# Computed binding of an antibody Fv to a peptidoglycan binding-like domain

The target is a peptidoglycan binding-like domain-containing protein from Bacillales. HC and LC mark the antibody's heavy and light chains, each numbered sequentially along the chain shown.

Target sequence: MVVNNGGNLSIAYFIAYLNLIIQAKQCSVICAQQYMLEKFFKGNPNHFGPVTYQSFIQATGVINK

Starting binder: VH: QVQLVQSGAEVKKPGSSVKVSCKASGGAFFFDPDSWVRQAPGQGLEWMGWILPVLDLPNYAQKFQGRVIITADESSNTAYMELNSLKSEDTAVYYCAKGGGGGHDDDVTYLFGPLRIWGQGTMVTVSS VL: DIVLTQTPLSLPVSLGDQASISCRSSQSAPKSNALGERHWYLQKPGQSPKLLIYKVSERFSGVPDRFSGSGSGTDFTLKISRVEAEDLGVYFCSQTTNNLKVTFGAGTKLELK

Here is the predicted structure of the unmutated complex.
């Protein structure tokens, strides 16, 4: 039984959310990254555990390149 | 399975505002966008906007920008749509609908996906 | 801005007929692969709309296999191989775009002759 509590979210998931924020707020990648940390992660990188945060960090690397 | 239950019908005067609620039960509220779609009598479907509760991030159709406010309350699993400066042409059934699917290994389809689950609709009548 | 043009707007049929409804998007090909998602909804009288087909051709849970979707480029089509009484109502095509907006076609009323 799998309950999605956000502990195993993918790189592709975060690329989609970052692009969503960039488009909806018309802001930079850095702005979108900060918005994710504040709203999604509630100011705590470990809010959903280290796997999800690592995926987020990798996604930001992909978007910057 | 997720169900969406909307607040009851409203009769409003021109110039006033209405706020319709949409409570999700039996499933996840947090990761899936909540869209608002209206249907005037005898007319088609008109998308008004959505909110993504996990980000507290709304997105509005151009036509409604400035008149609509869509919000979400994570603690109660409830989304709200407020429409201001009502006119007679705002008479319609207002639906909330959930997109997404909470996927974790699919692409952006879950963010932009189909409206899978619809509320029962809320009739708003604007008359003098 | 995307416009979806549905044809026909009214489709009178007899039970057992094959029905075909078309939707044309104002966006020209090639359009974004994931963000050009195209769907079909059915609204029966007095009911909320219900999802039938998503991603052009995928049937939603519980949708009979007499419904099929196809399309490419700017055009997508819904077909019903044998119309039943429960299929009557208004069909809407829909598209979600890159800027995360949702658009509906004007609707096609499937009704008895």

Every structure here, and every gain, loss or neutral effect, is a computational estimate and not a measurement.

## The L3 loop at the helix edge

Step 1 tests HC A28T + LC N99Q + LC L100P. On the matter of these three changes, predicted binding is unaffected, and the working design stays as it is. In CDR-H1, HC A28 has no steady contact, while T28 just grazes target N4. In CDR-L3, LC Q99 touches target Q23 as lightly as asparagine did, and LC P100 still rests against target L20, as leucine did. So little changes at the interface that a neutral result is unsurprising.

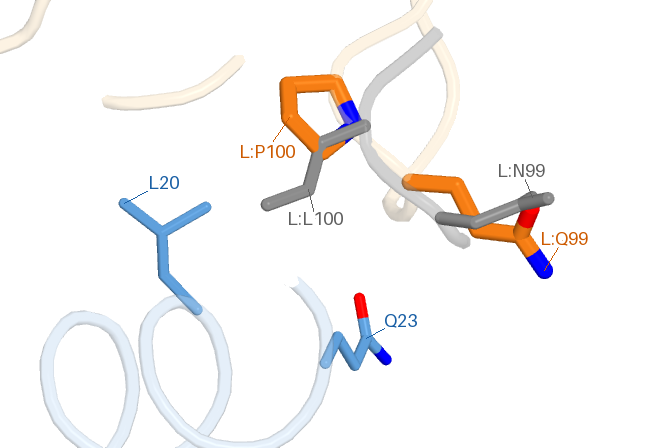
LC L100P and LC N99Q near target L20 and Q23, with old side chains in gray, new ones in orange and target residues in blue. Dashes in these pictures mark polar contacts in a single prediction; the text counts only contacts that most of the models share.

## H2 and H3 across the target helices

Step 2 tests HC L52I + HC G113F + LC N99L. When these go into the binder, predicted affinity for the target rises, and all three are carried forward. In CDR-H2, HC L52 lies against target Y17; I52 keeps that contact and adds target L20. HC F113, in CDR-H3, makes no steady contact itself, but its neighbor HC F112 gains target Y17. LC L99 brushes target N19 and L20 instead of Q23. The salt bridge from HC E74 to target K42 disappears. The added hydrophobic contact probably helps, though the three changes cannot be separated.

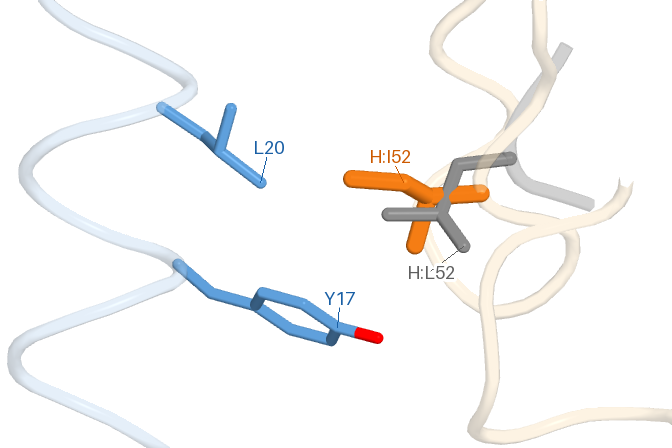
HC L52I beside target Y17 and L20.

Step 3 tests HC V54I + HC D105N + HC V108D + HC L111I. The combination is predicted to boost affinity for the target, and it joins the working design. HC V54, in CDR-H2, sits against target F40; the larger I54 reaches F48 as well. The other three are in CDR-H3 and do little directly: N105 loses a faint touch on target S10, D108 still grazes A12, and position 111 has no steady contact before or after. The HC E74 salt bridge to target K42 returns. Extra hydrophobic surface at HC 54 is a plausible contributor, but no single change can take the credit.

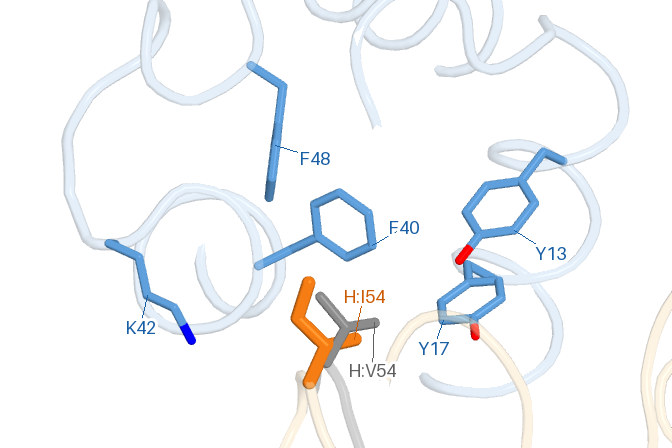
HC V54I with target Y13, Y17, F40, K42 and F48.

## H1 and H2 around the target's aromatic residues

Step 4 tests HC F31K + HC G103R + HC F112E + LC N33I. Logged against the working design, the set is predicted to be worse, and it is dropped. HC F31, in CDR-H1, nestles among target N5, G6, L9, F40 and F48; K31 keeps L9, F40, F48 and the backbone hydrogen bonds to Y13 and Y17, but loses N5 and G6. In CDR-H3, HC E112 gives up F112's contacts with target A16, Y17 and L20, while R103 gains only faint touches. LC I33, in CDR-L1, trades a light touch on target Q23 for one on I15. The binding pose also moves. Charge in place of greasy aromatic rings is the likeliest problem.

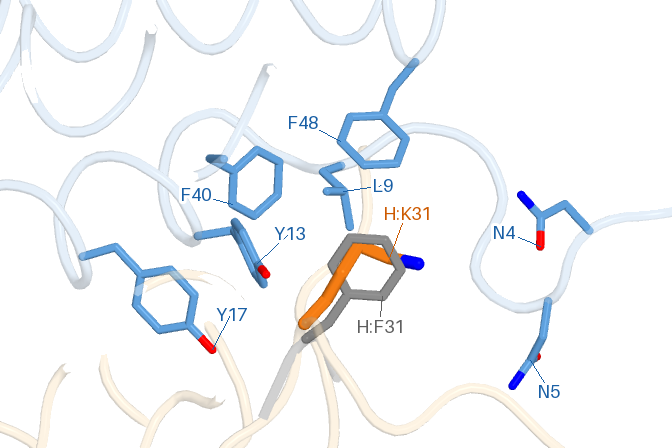
HC F31K with target N4, N5, L9, Y13, Y17, F40 and F48.

Step 5 tests HC L55K + HC D56Y + HC L57M + HC H104P. This variant behaves in the model as a badly compromised binder, far worse than the working design, which stands. HC L55, in CDR-H2, is set among target Y17, I21, Y35 and F40, with a backbone hydrogen bond to Y35; K55 keeps only a faint touch on Y35. Its neighbor Y56 contacts that tyrosine no better than aspartate did, and M57 loses leucine's light contacts. HC H104, in CDR-H3, has no steady contact, nor does P104. The pose shifts too. A charged lysine in a largely hydrophobic setting may well account for much of the loss.

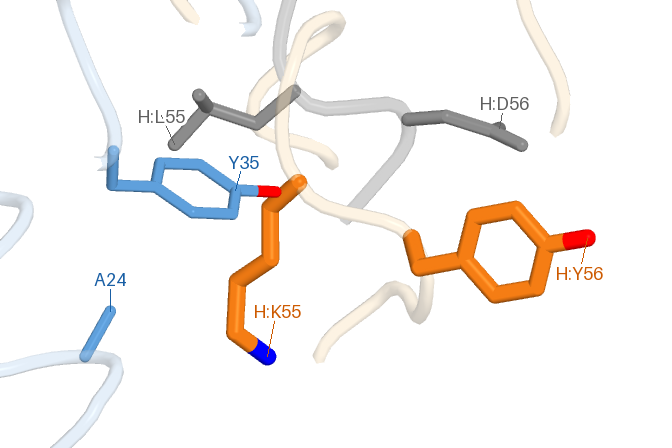
HC L55K and HC D56Y near target A24 and Y35, with the old binder laid onto the new pose.

Step 6 tests HC I52M + HC L55Y + HC F112M. On the matter of this set, predicted binding suffers heavily, and the working design is kept. HC M52 and HC M112 hold the same target contacts as the residues they replace. HC Y55 does not: its side chain hydrogen-bonds to the backbone of target A24 and lies near K25 and Y35, while contact with Y17, I21 and F40 is lost, along with the residue's own backbone bond to Y35. The pose changes as well. The new polar contact apparently does not repay the lost hydrophobic ones, although the methionines may also contribute.

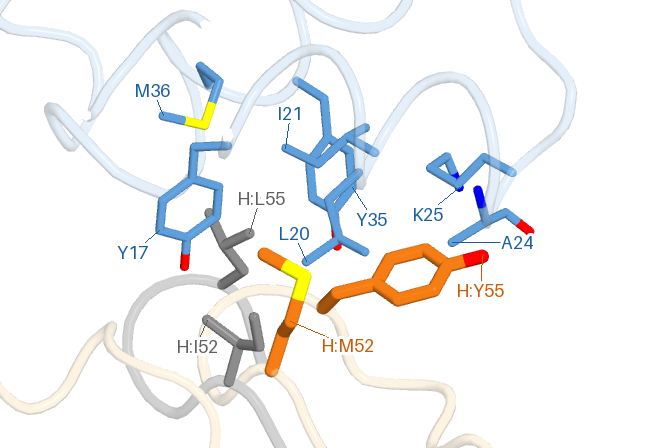
HC L55Y and HC I52M with target Y17, L20, I21, A24, K25, Y35 and M36.

## The loop tips and the rim of H2

Step 7 tests HC G101D + LC L99Q. When both go into the binder, predicted affinity for the target rises, and both are carried forward. HC 101, in CDR-H3, has no steady target contact as glycine or as aspartate. LC Q99, in CDR-L3, regains a light touch on target Q23 that leucine lacked, a reasonable polar match. Elsewhere, HC F113 now settles against target L20. These contacts are modest, so they explain the gain only in part.

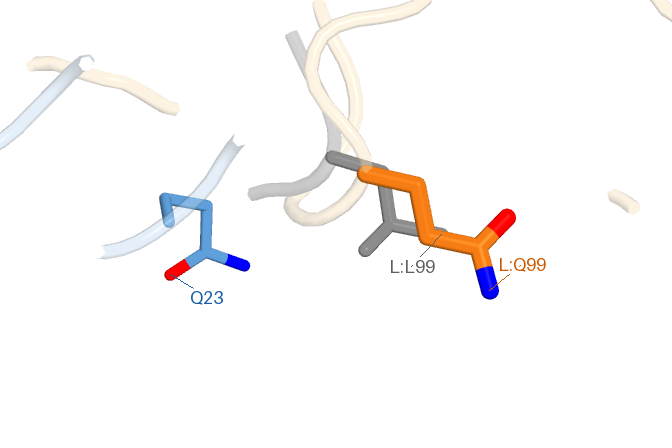
LC L99Q beside target Q23.

Step 8 tests HC L57Y + HC D108V. The pair is predicted to compromise affinity for the target, and neither change is kept. HC Y57, in CDR-H2, makes firmer contact with target A24 than leucine did, and HC V108, in CDR-H3, gains A12 and I15. The pose shifts, however, and HC F31 loses target N5, G6 and L9. The local gains seem to come at the expense of that aromatic anchor, perhaps because the bulkier tyrosine needs more room.

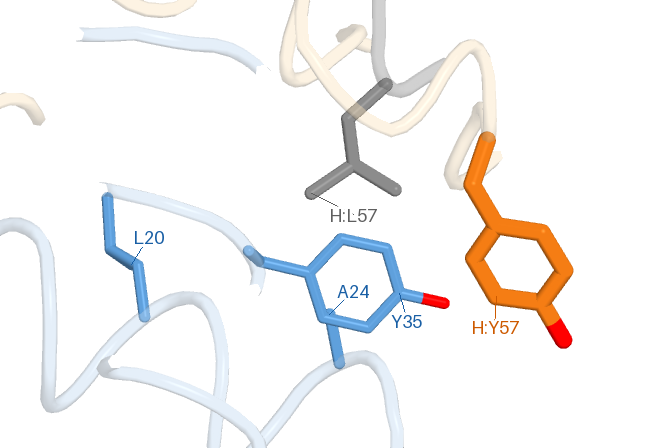
HC L57Y with target L20, A24 and Y35.

Step 9 tests HC D108G + HC Y110L. Logged against the working design, the pair is predicted to be far worse, so it is set aside. Both positions are in CDR-H3. HC G108 still only grazes the target, at A12 and A16, and HC L110 rests on the same Y13 and A16 as tyrosine did. The visible losses are elsewhere: HC F31 drops target L9 and its backbone bond to Y13, and HC L55 drops its packing against Y35. The contacts at the changed positions do not explain so large a fall.

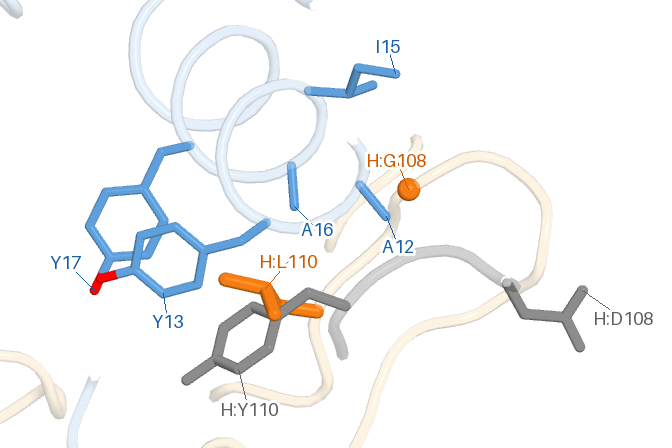
HC Y110L and HC D108G with target A12, Y13, I15, A16 and Y17.

## From H2 to the light chain

Step 10 tests HC L55I + HC D56Y + HC D108S + LC L35R. The variant behaves in the model as a compromised binder, and the working design is unchanged. HC I55 retains all of leucine's target contacts, including the backbone bond to Y35, and adds K39. HC Y56 and HC S108 touch the target as faintly as the aspartates they replace. The clear local loss is in CDR-L1, where LC R35 no longer rests on target Q23. That loss may matter, but the combination hides each change's share.

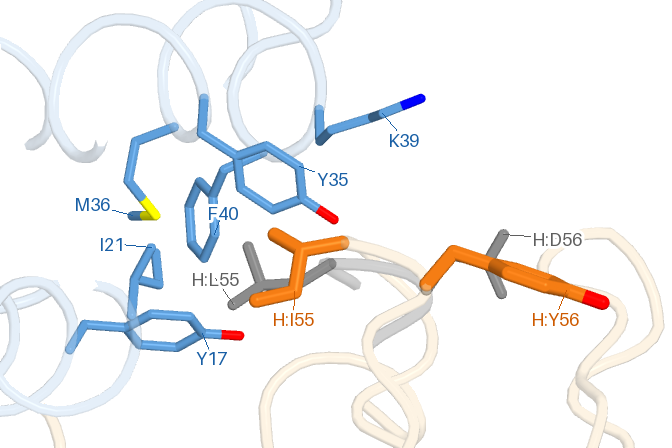
HC L55I and HC D56Y with target Y17, I21, Y35, M36, K39 and F40.

Step 11 tests HC Y110R + LC L100M. On the matter of these two, predicted binding suffers, and neither is adopted. HC R110 still lies against target Y13 and A16. LC M100, in CDR-L3, keeps Q23 and exchanges A24 for L20. Meanwhile HC F31 loses target G6, L9 and its backbone bond to Y13. Swapping an aromatic ring for a charged chain at HC 110 could be unfavorable, yet the contacts there give no direct sign of it.

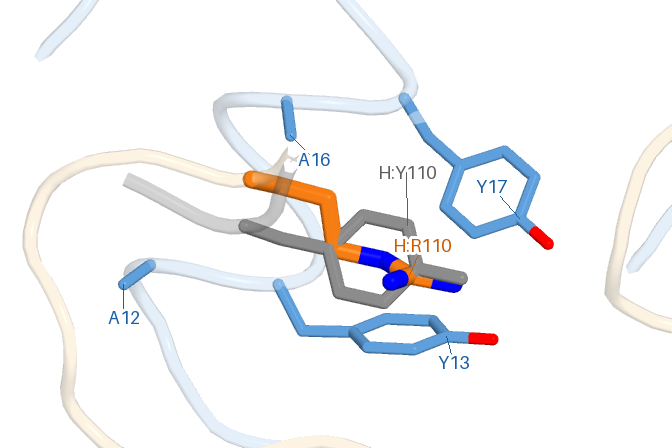
HC Y110R with target A12, Y13, A16 and Y17.

## H1 and H3 along the first helix

Step 12 tests HC F31L + HC T109S + HC Y110N + LC L35I. When all four go into the binder, predicted affinity for the target falls, and the working design remains. HC L31 keeps its backbone bonds to target Y13 and Y17, but its smaller side chain no longer reaches G6, Y13 or F48. HC N110 leaves Y13 and A16 uncovered, HC S109 loses a faint touch on A12, and LC I35 loses Q23. Less hydrophobic and aromatic cover is a fair inference for the set as a whole.

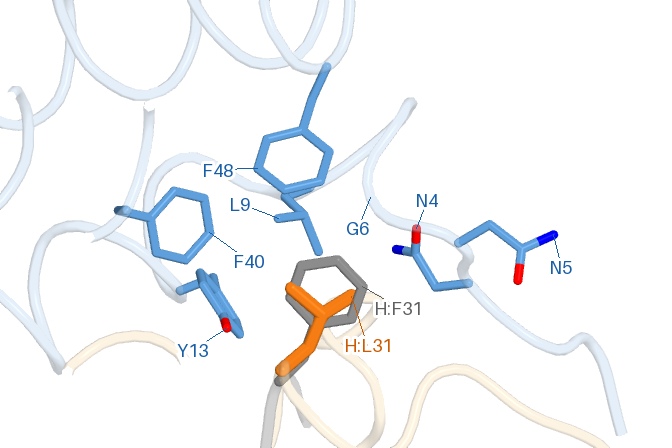
HC F31L with target N4, N5, G6, L9, Y13, F40 and F48.

Step 13 tests HC P33L + HC G102P + HC T109G. The set is predicted to compromise affinity for the target, and it is not kept. HC 33, in CDR-H1, and HC 102, in CDR-H3, have no steady target contact in either form, and HC G109 grazes target A12 just as threonine did. The one recorded loss is HC F113's contact with target L20. That may contribute, but the contacts leave most of the result unexplained.

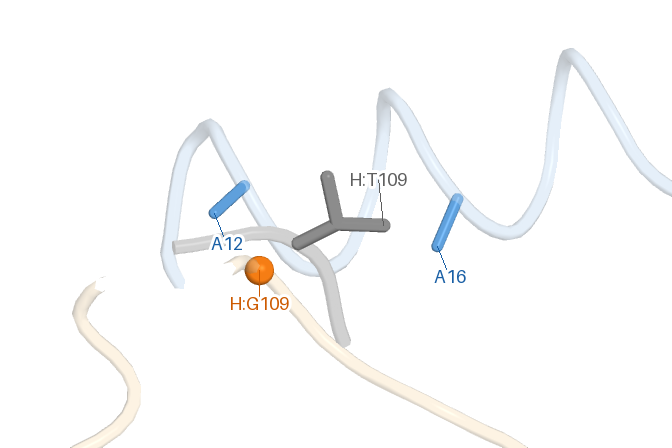
HC T109G with target A12 and A16.

Step 14 tests HC Y110R + HC F112I + LC L35D. Logged against the working design, the set is predicted to be far worse, and it is rejected. HC R110 now only skims target A16, HC I112 loses A16, Y17 and L20 altogether, and LC D35 abandons Q23. HC T109 gains target A12 and I15, but HC I54 loses F48 and HC L55 loses Y17. The likely cause is the combined loss of hydrophobic contact, not any one substitution.

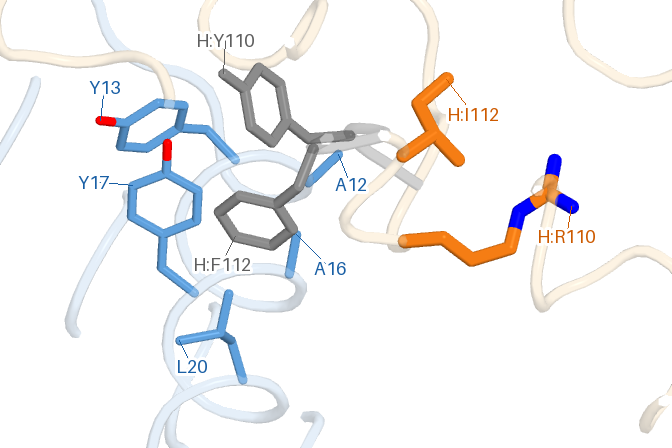
HC F112I and HC Y110R with target A12, Y13, A16, Y17 and L20.

Step 15 tests HC G26S + HC F31L + HC I52D + HC F112L. This variant behaves in the model as a severely compromised binder, far below the working design, which holds. HC L31 keeps only a backbone bond to target Y17. HC D52 gains a hydrogen bond to Y17 but loses L20, HC L112 gives up A16, and HC S26 loses a faint touch on V3. Putting a charge where isoleucine met leucine is a probable handicap, compounded by the other losses.

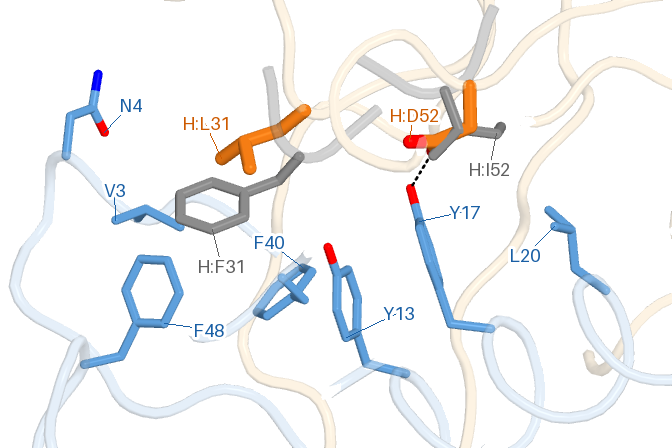
HC F31L and HC I52D with target V3, N4, Y13, Y17, L20, F40 and F48.

Step 16 tests HC I52Y + HC Y110M + HC F112T. On the matter of this set, predicted binding suffers heavily, and none of it is retained. HC Y52 still meets target Y17 and L20. HC M110 keeps Y13 but loses A16, and HC T112 loses all of phenylalanine's steady contacts. HC F113 also drops L20. Threonine is smaller and more polar than phenylalanine, which probably weakens this patch.

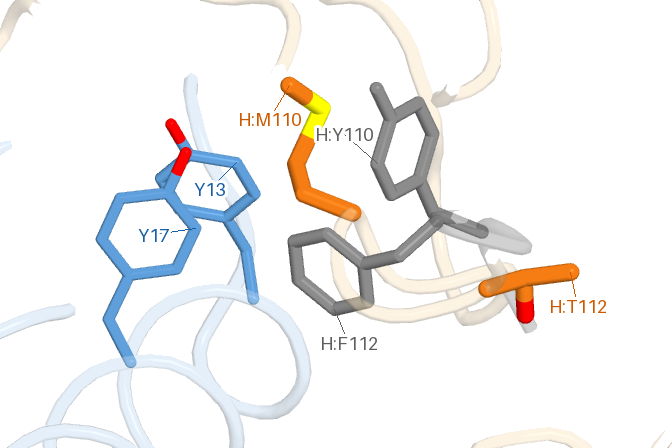
HC Y110M and HC F112T near target Y13 and Y17, with the old binder laid onto the new pose.

## What this target wants from a binder

The overall best is the design set by step 7, predicted to bind far better than the start. It carries HC L52I + HC V54I + HC G101D + HC D105N + HC V108D + HC L111I + HC G113F + LC N99Q.

Final binder: VH: QVQLVQSGAEVKKPGSSVKVSCKASGGAFFFDPDSWVRQAPGQGLEWMGWIIPILDLPNYAQKFQGRVIITADESSNTAYMELNSLKSEDTAVYYCAKGGDGGHNDDDTYIFFPLRIWGQGTMVTVSS VL: DIVLTQTPLSLPVSLGDQASISCRSSQSAPKSNALGERHWYLQKPGQSPKLLIYKVSERFSGVPDRFSGSGSGTDFTLKISRVEAEDLGVYFCSQTTNQLKVTFGAGTKLELK

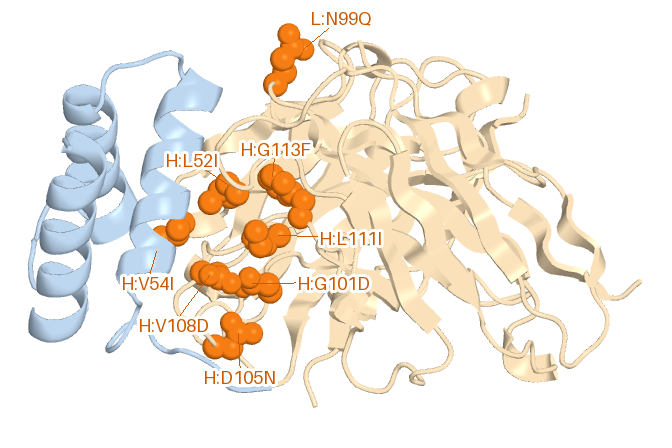
The whole final complex, with the target in pale blue, the binder in pale orange and the side chains that differ from the start as orange spheres.

The predictions favor a hydrophobic, partly aromatic surface laid over the target's helices. Phenylalanine at HC 31 reaches target L9, F40 and F48, and lysine or leucine there appears only in losing sets. Phenylalanine at HC 112 covers A16, Y17 and L20; glutamate, methionine, isoleucine, leucine and threonine all accompany losses. Tyrosine at HC 110 is likewise favored over leucine, arginine, asparagine and methionine, even though some of these keep its contacts.

In CDR-H2, isoleucine at HC 52 suits Y17 and L20 better than the sets with methionine, aspartate or tyrosine suggest for those residues. Leucine at HC 55 fits among Y17, I21, Y35 and F40, where lysine and tyrosine lose most contacts; isoleucine keeps them, so its losing set is no clear verdict against it. Isoleucine at HC 54 reaches F40 and F48 but has only one favorable combination behind it.

At the edge, leucine at LC 35 meets Q23, and arginine, isoleucine and aspartate all lose that contact. LC 99 looks tolerant. The salt bridge from HC E74 to K42 seems useful but not essential, since one improved set lacks it.

What to avoid, on these predictions, is charge or small polar groups at the buried hydrophobic positions, and new contacts bought by displacing HC F31. Nearly every change was tested in company, so these are leanings for single residues, not proofs.